The starting design was an antibody Fv modelled against the bacterial protein YoeB, a putative mRNA interferase.

Target sequence: MEEKQPTFEIIYSKEFFSDLKIHKQSGNKQILKKIDTFLDELEETPTKGTGQTEPLKGYGERNVYSKRINGKHRFIYEVFEEEKKVEVLSAFGHYNDK

Starting design: VH: QVQLQESGPGLVKPSETLSLTCTVSGGSLSEDNLLVGWIRQPPGKGLEWIGSILVYGLSSYNPSLKSRVTISVDTSKNQFSLKMNSMTAADTAVYYCARGYWKISDRINSSGDPSFEYWGQGTLVTVSS VL: QSALTQPPSVSGAPGQRVAISCTGSSANVRAGFSVHWYQQLPRTAPKLLIYGNNKRPSGVPDRFSGSQSGTSASLVITGLQPEDEADYFCQSLEGSRSPGVFGTGTKVTVL

Backbone model:
């Protein structure tokens, strides 16, 4: 049958669902649309794509990446290459905005 | 017990827009990982998924219908809805609303492709002039 | 839509075993995505029968079982009963975000 490149399964953290709720309630539809675009990219090529995709340091052995939603918010996720999974960790704030 | 009930017109003229509402009772639409959606079944035929939405914003739609379908949620009314433009006779079907959940991640051991656990009774929509 | 393929009908006498196949593509059934099964009695809404390939919701008899291997899944009914005469649909994700790929449906007839 037809064969596609292995598709990554996307799994969602509790924090990500909470972040979606915040963005929905703020009424910013462009943020939600950008997140939707990033999720499509993760399914095929999690280490590439839009949003100035970059690996993050400071996570030790974890393969954590970010994509830029806008100036204020980042989309943070972890790639499990062997398992073909991506866990979305957060979509609110900037990881250096502590 | 969670119950879902479809409401809306049973007859729609060709080229017009269908609007259906699903009212949820015995449960709420405020859970972060809740998935709701619409499935239809033409008389004597199989099930066709129309689309689904996470209550707080992420939606997906059947590619063959995507250009004319919108699903929305009103958590304050415990309702979600289907809007489908440009109806034709081929759209005559029983329309069901349904709900399920995305499982919350437990890191790499997460699984839980959503299933539709709760269904409305269905409402027949006929497209006729 | 990339429907999951099922035989249009199967039949069996009361007490017998029937099996319903559900065949997908590498984008849905193969990728570790679960297959769910629904029973639809005449003029009723579908009801979740099997989820996660092989798990039964409360109230579903253990004569219903499911399995998945490769791009194919199977629903097995043992000890076939007259009330099992219904349409059966499989369902899976397509890709990682589309929960709504349904099978073409199988009518089970009890002879």
């Amino acid at each position: 049958m037809e064969e596609k490149q292995p598709t990554f399964e996307i799994i969602y953290s509790k924090e990500f669902f909470s972040d979606l709720k915040i963005h929905k309630q703020s009424g910013n539809k462009q943020i939600l649309k950008k997140i939707d675009t990033f999720l499509d990219e993760l399914e095929e090529t999690p280490t590439k794509g839009t949003g100035q995709t970059e690996p993050l340091k400071g996570y030790g052995e974890r393969n954590v990446y970010s994509k830029r939603i806008n100036g204020k918010h980042r989309f943070i996720y972890e790639v499990f290459e062997e398992e073909k999974k991506v866990e979305v960790l957060s979509a609110f704030g900037h990881y250096n905005d502590k | 017990q969670v119950q879902l009930q479809e409401s809306g017109p049973g007859l729609v003229k060709p080229s017009e827009t269908l609007s259906l509402t699903c009212t949820v009772s015995g449960g709420s639409l405020s859970e972060d990982n809740l998935l709701v959606g619409w499935i239809r079944q033409p008389p004597g035929k199989g099930l066709e998924w129309i689309g689904s939405i996470l209550v707080y914003g992420l939606s997906s739609y059947n590619p063959s219908l995507k250009s004319r379908v919108t699903i929305s949620v009103d958590t304050s009314k415990n309702q979600f809805s289907l809007k489908m433009n440009s109806m034709t006779a081929a759209d005559t079907a029983v329309y069901y609303c349904a709900r399920g959940y995305w499982k919350i991640s437990d890191r790499i051991n997460s699984s839980g492709d959503p299933s539709f656990e709760y269904w409305g009774q269905g409402t027949l929509v006929t497209v006729s002039s | 839509q990339s429907a999951l393929t099922q035989p249009p009908s199967v039949s069996g006498a009361p007490g017998q075993r029937v099996a319903i196949s559900c065949t997908g593509s590498s984008a849905n059934v193969r990728a570790g995505f679960s297959v769910h099964w629904y029973q639809q009695l005449p003029r009723t809404a579908p009801k979740l029968l099997i989820y996660g390939n092989n798990k039964r919701p409360s109230g579903v008899p253990d004569r219903f079982s499911g399995s998945q291997s490769g791009t194919s899944a199977s629903l097995v009914i043992t000890g076939l009963q007259p009330e099992d005469e219904a349409d059966y649909f499989c369902q899976s994700l397509e890709g990682s975000r589309s929960p709504g790929v349904f099978g073409t449906g199988t009518k089970v007839t009890v002879l």

Binder residues carry H: for the heavy chain or L: for the light chain, and target residues have no prefix. Numbering runs sequentially along each chain, not by an antibody scheme. All structures and binding outcomes here were computed, and none was measured.

CDR-H3 lay along the target's strands, where H:S105 paired its backbone with Y12 and H:R107 formed a salt bridge with E78. On the neighbouring helical face, H:N33, H:L54, H:W102 and H:I104 gathered around F17. H:D32 and H:Y56 met K21, while H:L58 rested on F16, L20 and L39. From the light chain, L:F33 lay against E9, L:S96 hydrogen-bonded to E43, and L:R97 paired with D36 and D40. This design was the first baseline, meaning the best so far, from which each mutant was made and against which it was judged.

## Mutant 1: H:G112S

The H:G112S mutant was expected to bind more strongly than the baseline. The glycine, in CDR-H3, had made no lasting contact with the target. Serine hydrogen-bonded to the backbone of I10 and lay against I11, and H:S105 gained a hydrogen bond to the Y12 backbone. A small polar residue suits an exposed strand edge, and this one probably helped fasten the loop there. The change was carried forward.

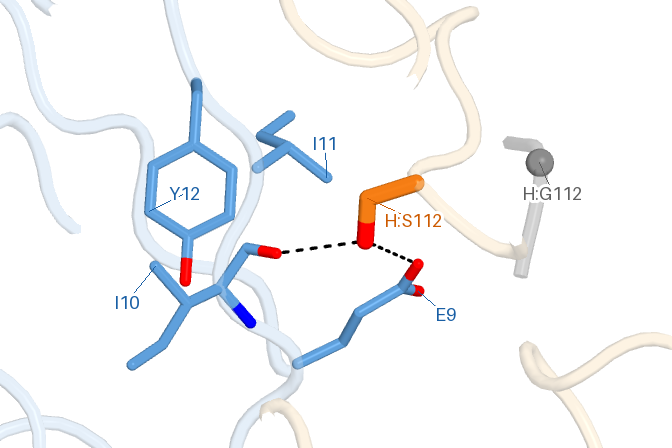
H:G112S beside E9, I10, I11 and Y12, with the old side chain in gray, the new one in orange and target residues in blue. Throughout, dashed lines are the polar contacts of just the one model drawn; the discussion ignores those that don't recur across predictions.

## Mutant 2: H:Y56N, H:L58M and L:S26Q

With H:Y56N, H:L58M and L:S26Q, the binder was predicted to perform far worse than the baseline. In CDR-H2, H:Y56 had rested on K21 and H:L58 on L20, while L:S26 in CDR-L1 had only grazed Q5. The mutant could not be placed reliably on the target, so its new contacts were unknown. Disturbed CDR-H2 packing was a plausible cause, but no single change could be blamed.

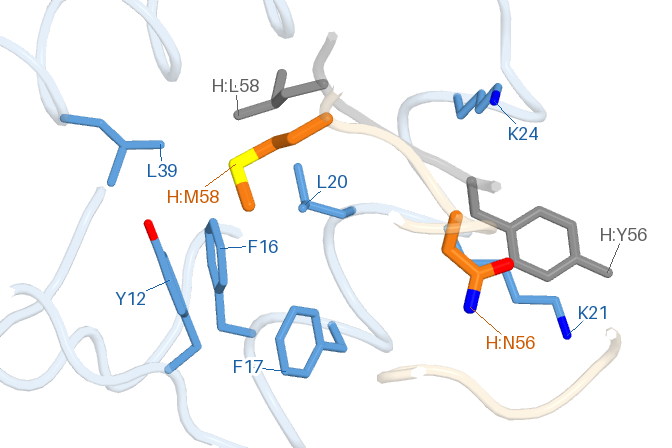
H:L58M and H:Y56N, shown with Y12, F16, F17, L20, K21, K24 and L39.

## Mutant 3: H:Y56Q

After H:Y56Q, predicted binding deteriorated sharply. This change alone left the binder without a dependable pose. A tyrosine ring offers a broad surface to the hydrocarbon stem of a lysine such as K21, and can also attract its positive charge. Glutamine is polar and flexible, and presumably could not replace that surface.

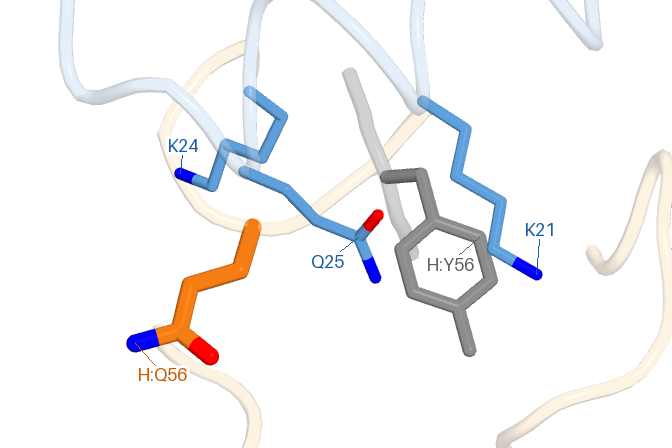
H:Y56Q near K21, K24 and Q25, with the mutant overlaid on the baseline's pose.

## Mutant 4: H:D32Y

Following H:D32Y, the modelled complex showed severely impaired binding. The aspartate, in CDR-H1, had touched F17, hydrogen-bonded to S18 and formed a salt bridge with K21. With tyrosine, no trustworthy pose emerged. The change removed a charge and added a bulky ring, and this mutant could not separate the two effects.

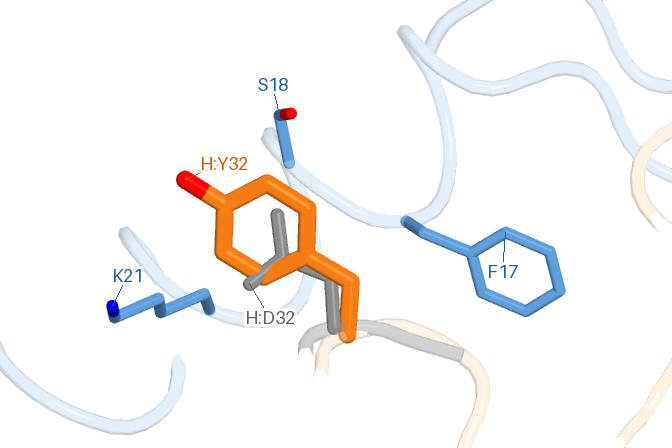
H:D32Y, shown with F17, S18 and K21.

## Mutant 5: L:F33Y

The L:F33Y mutant was predicted to bind more tightly than the baseline. Both the old and new rings in CDR-L1 lay against E9, so the contacts did not explain the gain. A hydroxyl may simply suit the polar surroundings of a glutamate, although no new hydrogen bond appeared. The change joined H:G112S in the baseline.

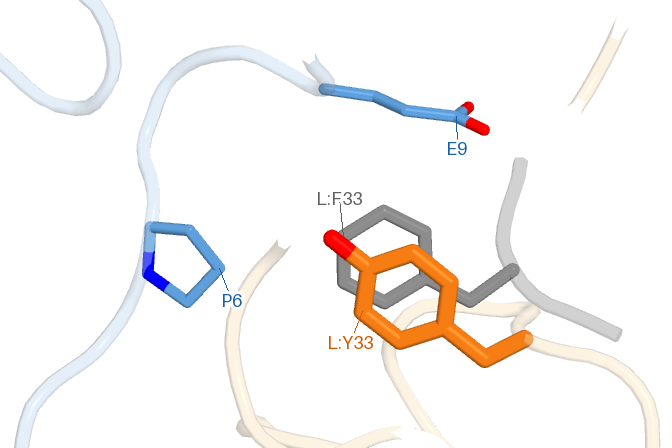
L:F33Y, shown with P6 and E9.

## Mutant 6: H:Y56G

With H:Y56G, the binder fared far worse against the target in the prediction. The tyrosine had covered K21 and K24, and removing its side chain left the pose unresolved. Both glutamine and glycine had now proved costly on their own, which suggested that the ring's packing helped anchor this side of the interface.

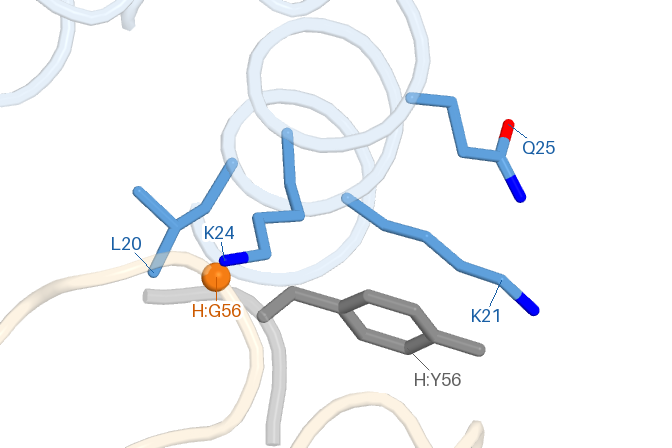
H:Y56G, shown with L20, K21, K24 and Q25.

## Mutant 7: H:L58N, H:R107L and L:S26G

Computed binding fell steeply after H:L58N, H:R107L and L:S26G. H:L58 had sat among F16, L20, D36 and L39, H:R107 had paired with E78 and leaned on F80, and L:S26 had touched Q5. The mutant had no reliable placement. A polar amide in a largely hydrophobic patch and the loss of a charge partner for E78 could each have hurt, but their shares were unknown.

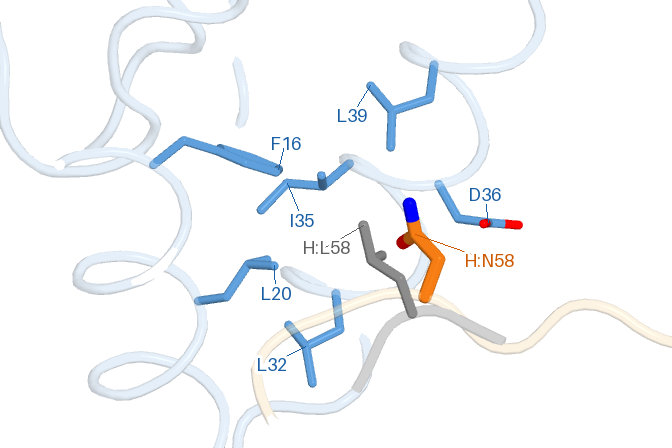
H:L58N near F16, L20, L32, I35, D36 and L39, with the mutant overlaid on the baseline's pose.

## Mutant 8: H:S111K and H:S115A

Following H:S111K and H:S115A, the complex showed weaker predicted binding. H:S111 had brushed E9 and I11, and the lysine only brushed E9, forming no salt bridge. Position H:115, also in CDR-H3, had no persistent contact before or after. These small differences did not account for the decline, and the pair was dropped.

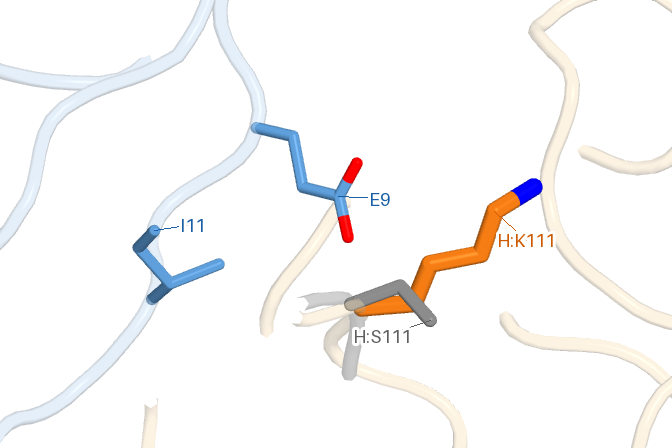
H:S111K, shown with E9 and I11.

## Mutant 9: H:R107Y

The H:R107Y mutant was expected to bind more weakly than the baseline. Arginine had paired with E78 and rested on F80, though it sat close to the similarly charged R62. Tyrosine lost those contacts and merely grazed I11, while H:S105 lost its hydrogen bond to E87. The arginine's favorable contacts apparently outweighed any repulsion from R62, and may also have steadied the loop.

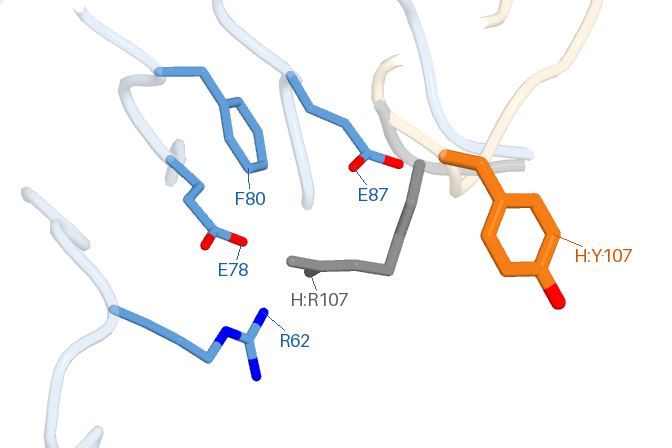
H:R107Y, shown with R62, E78, F80 and E87.

## Mutant 10: H:D32M and H:W102F

With H:D32M and H:W102F, the binder was computed to perform worse than the baseline. Methionine lay against K14, F17 and S18 but gave up the aspartate's hydrogen bond and salt bridge. Phenylalanine kept the tryptophan's contacts with Y12 and F17, using a smaller ring. Elsewhere, L:R30 gained contact with T7 and L:S96 lost its packing against E43. Either change could have caused the decline.

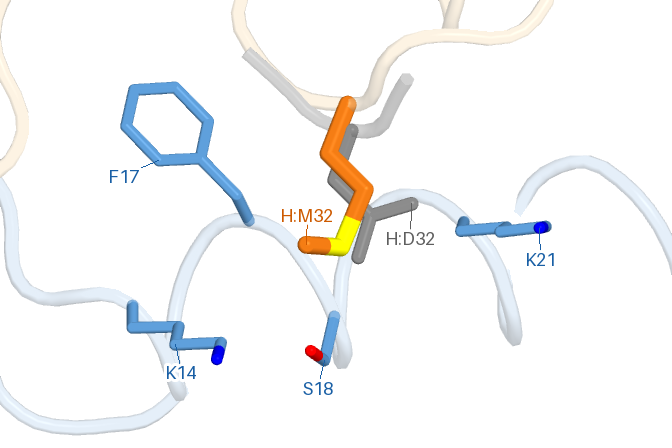
H:D32M, shown with K14, F17, S18 and K21.

## Mutant 11: H:Y56R, H:I104L and L:R97K

After H:Y56R, H:I104L and L:R97K, modelled binding deteriorated greatly. H:Y56 had covered K21 and K24, H:I104 had met K14 and F17, and L:R97 had bridged D36 and D40 while resting on L39. No convincing pose remained. Trading the tyrosine ring for a positive charge beside lysines was a likely liability, though the two more conservative changes may have contributed.

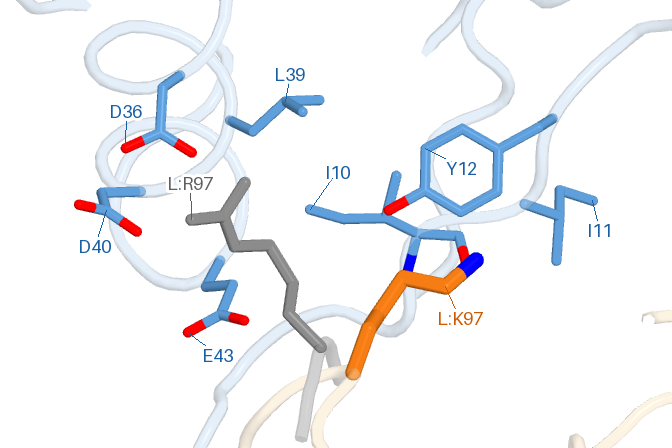
L:R97K near I10, I11, Y12, D36, L39, D40 and E43, with the mutant overlaid on the baseline's pose.

## Mutant 12: H:K103P and H:S111K

Following H:K103P and H:S111K, the complex showed improved binding in the prediction. Proline only skimmed Y12 and F17, as the lysine had, and H:K111 again just brushed E9. The contacts offered no explanation, although proline restricts the backbone and might have helped preshape CDR-H3. H:S111K had also appeared in the unfavorable mutant 8, so its accompanying change evidently mattered, but none was tested alone. H:K103P and H:S111K both entered the baseline.

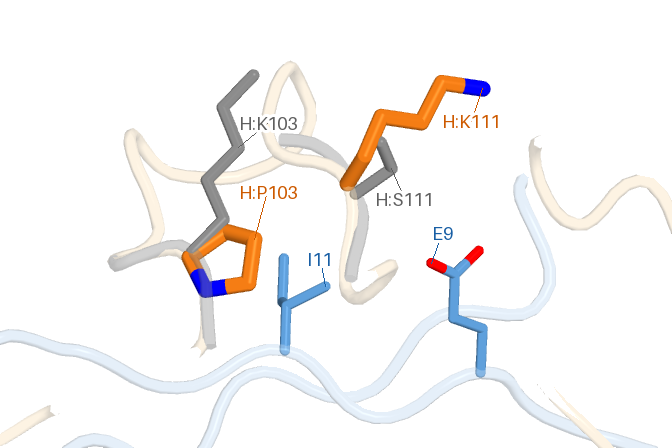
H:K103P and H:S111K, shown with E9 and I11.

## Mutant 13: H:D32G, H:Y101R and H:I108R

The mutant with H:D32G, H:Y101R and H:I108R was expected to bind more strongly than the baseline. Glycine lost the bonds to S18 and K21 and only grazed F17. Position H:101 made no lasting contact in either form. H:I108 had rested on F80, E83 and K85, with a backbone hydrogen bond to K85, whereas the arginine had no stable partner. L:S26 also lost contact with Q5.

Since contacts were lost, they could not explain the gain. The arginines might have complemented the target's many acidic residues from a distance. The K21 salt bridge was dispensable in this combination, hinting that bulk had been the problem for tyrosine, and perhaps methionine, at H:32. All three changes were kept.

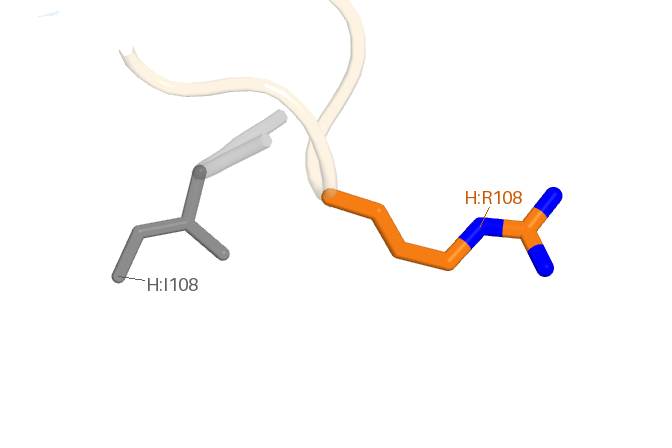
H:I108R, with the previous binder overlaid on the new pose and no target residue near enough to draw.

## Mutant 14: H:Y56Q, H:R107W and H:N109L

With H:Y56Q, H:R107W and H:N109L, the binder was predicted to do far worse than the baseline. H:Y56 had spanned L20, K21 and K24, H:R107 had paired with E78, and H:N109 had lightly touched I11. The mutant's placement was too uncertain to read new contacts. H:Y56Q alone had produced the same result earlier, so little could be learned about the other two changes.

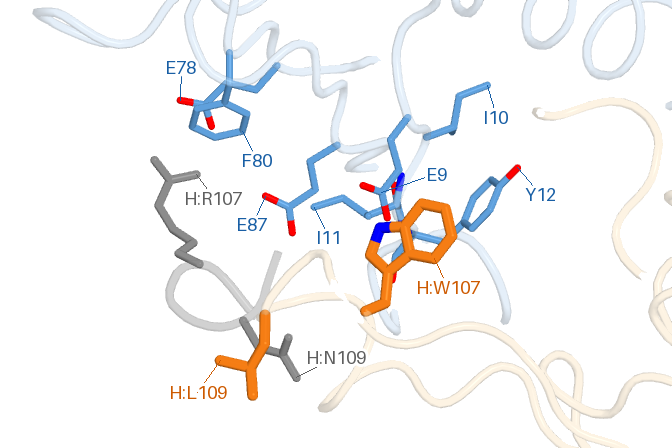
H:R107W and H:N109L near E9, I10, I11, Y12, E78, F80 and E87, with the mutant overlaid on the baseline's pose.

## Mutant 15: H:S30R, H:R107K and L:R97Q

Predicted binding dropped sharply after H:S30R, H:R107K and L:R97Q. Position H:30 only skimmed K21 before and after. H:K107 kept the positive charge but lost the E78 salt bridge and just grazed E87. L:Q97 stayed on L39 and hydrogen-bonded to D40, but lost the salt bridges to D36 and D40, the bond to the D36 backbone and the contact with E43. H:L58 also came away from I35, D36 and L39. The lost charge pairs and looser helix packing probably both mattered, though no change was isolated.

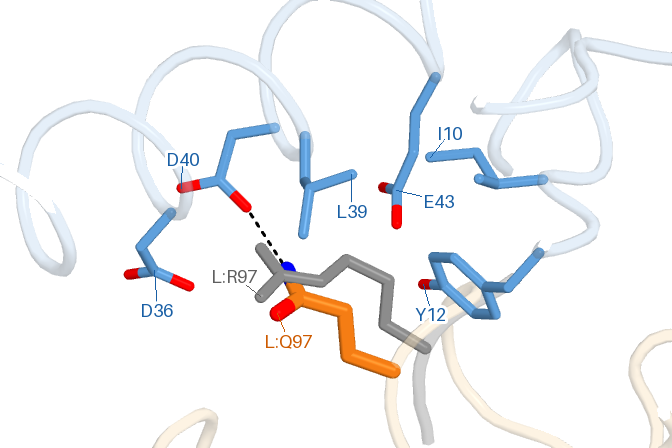
L:R97Q, shown with I10, Y12, D36, L39, D40 and E43.

## The resulting design

Mutant 13 was the best overall, with a confidently modelled interface and far better predicted binding than the start. It carried H:D32G, H:Y101R, H:K103P, H:I108R, H:S111K, H:G112S and L:F33Y.

Final design: VH: QVQLQESGPGLVKPSETLSLTCTVSGGSLSEGNLLVGWIRQPPGKGLEWIGSILVYGLSSYNPSLKSRVTISVDTSKNQFSLKMNSMTAADTAVYYCARGRWPISDRRNSKSDPSFEYWGQGTLVTVSS VL: QSALTQPPSVSGAPGQRVAISCTGSSANVRAGYSVHWYQQLPRTAPKLLIYGNNKRPSGVPDRFSGSQSGTSASLVITGLQPEDEADYFCQSLEGSRSPGVFGTGTKVTVL

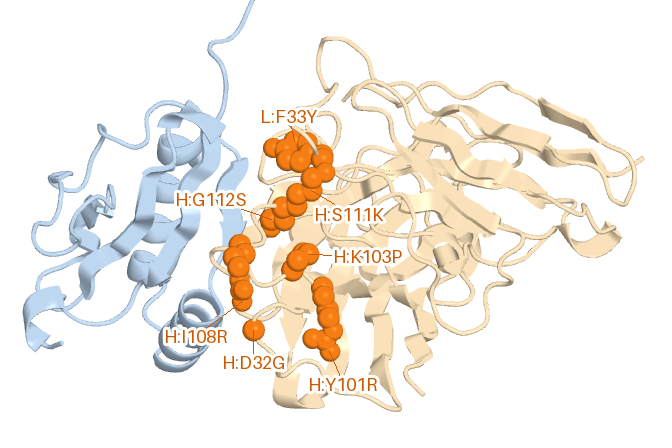
The whole final complex, with the target in pale blue, the binder in pale orange and side chains that differ from the start as orange spheres.

## What the target wants

On the helical face, the predictions favored tyrosine at H:56, lying across L20, K21 and K24. They also kept leucine at H:58 against F16, L20, I35 and L39, and the nonpolar H:L54, H:W102 and H:I104 around F17, although none of these four was changed alone.

Along the strand from E9 to Y12, they favored small hydrogen-bonding residues, namely the retained H:S105 and the new H:S112, which in the final model bonded to E9 through its backbone. Tyrosine was preferred to phenylalanine at L:33, beside E9. The acidic sites were best served by arginine, at H:107 for E78 and, on less direct evidence, at L:97 for D36 and D40. L:S96 supplied hydrogen bonds to E43.

The predictions argued against removing the ring at H:56, placing a bulky ring at H:32, or replacing either of those arginines, even with lysine. The changes at H:32, H:101, H:103, H:108 and H:111 were favored only in combination, and are best carried over together.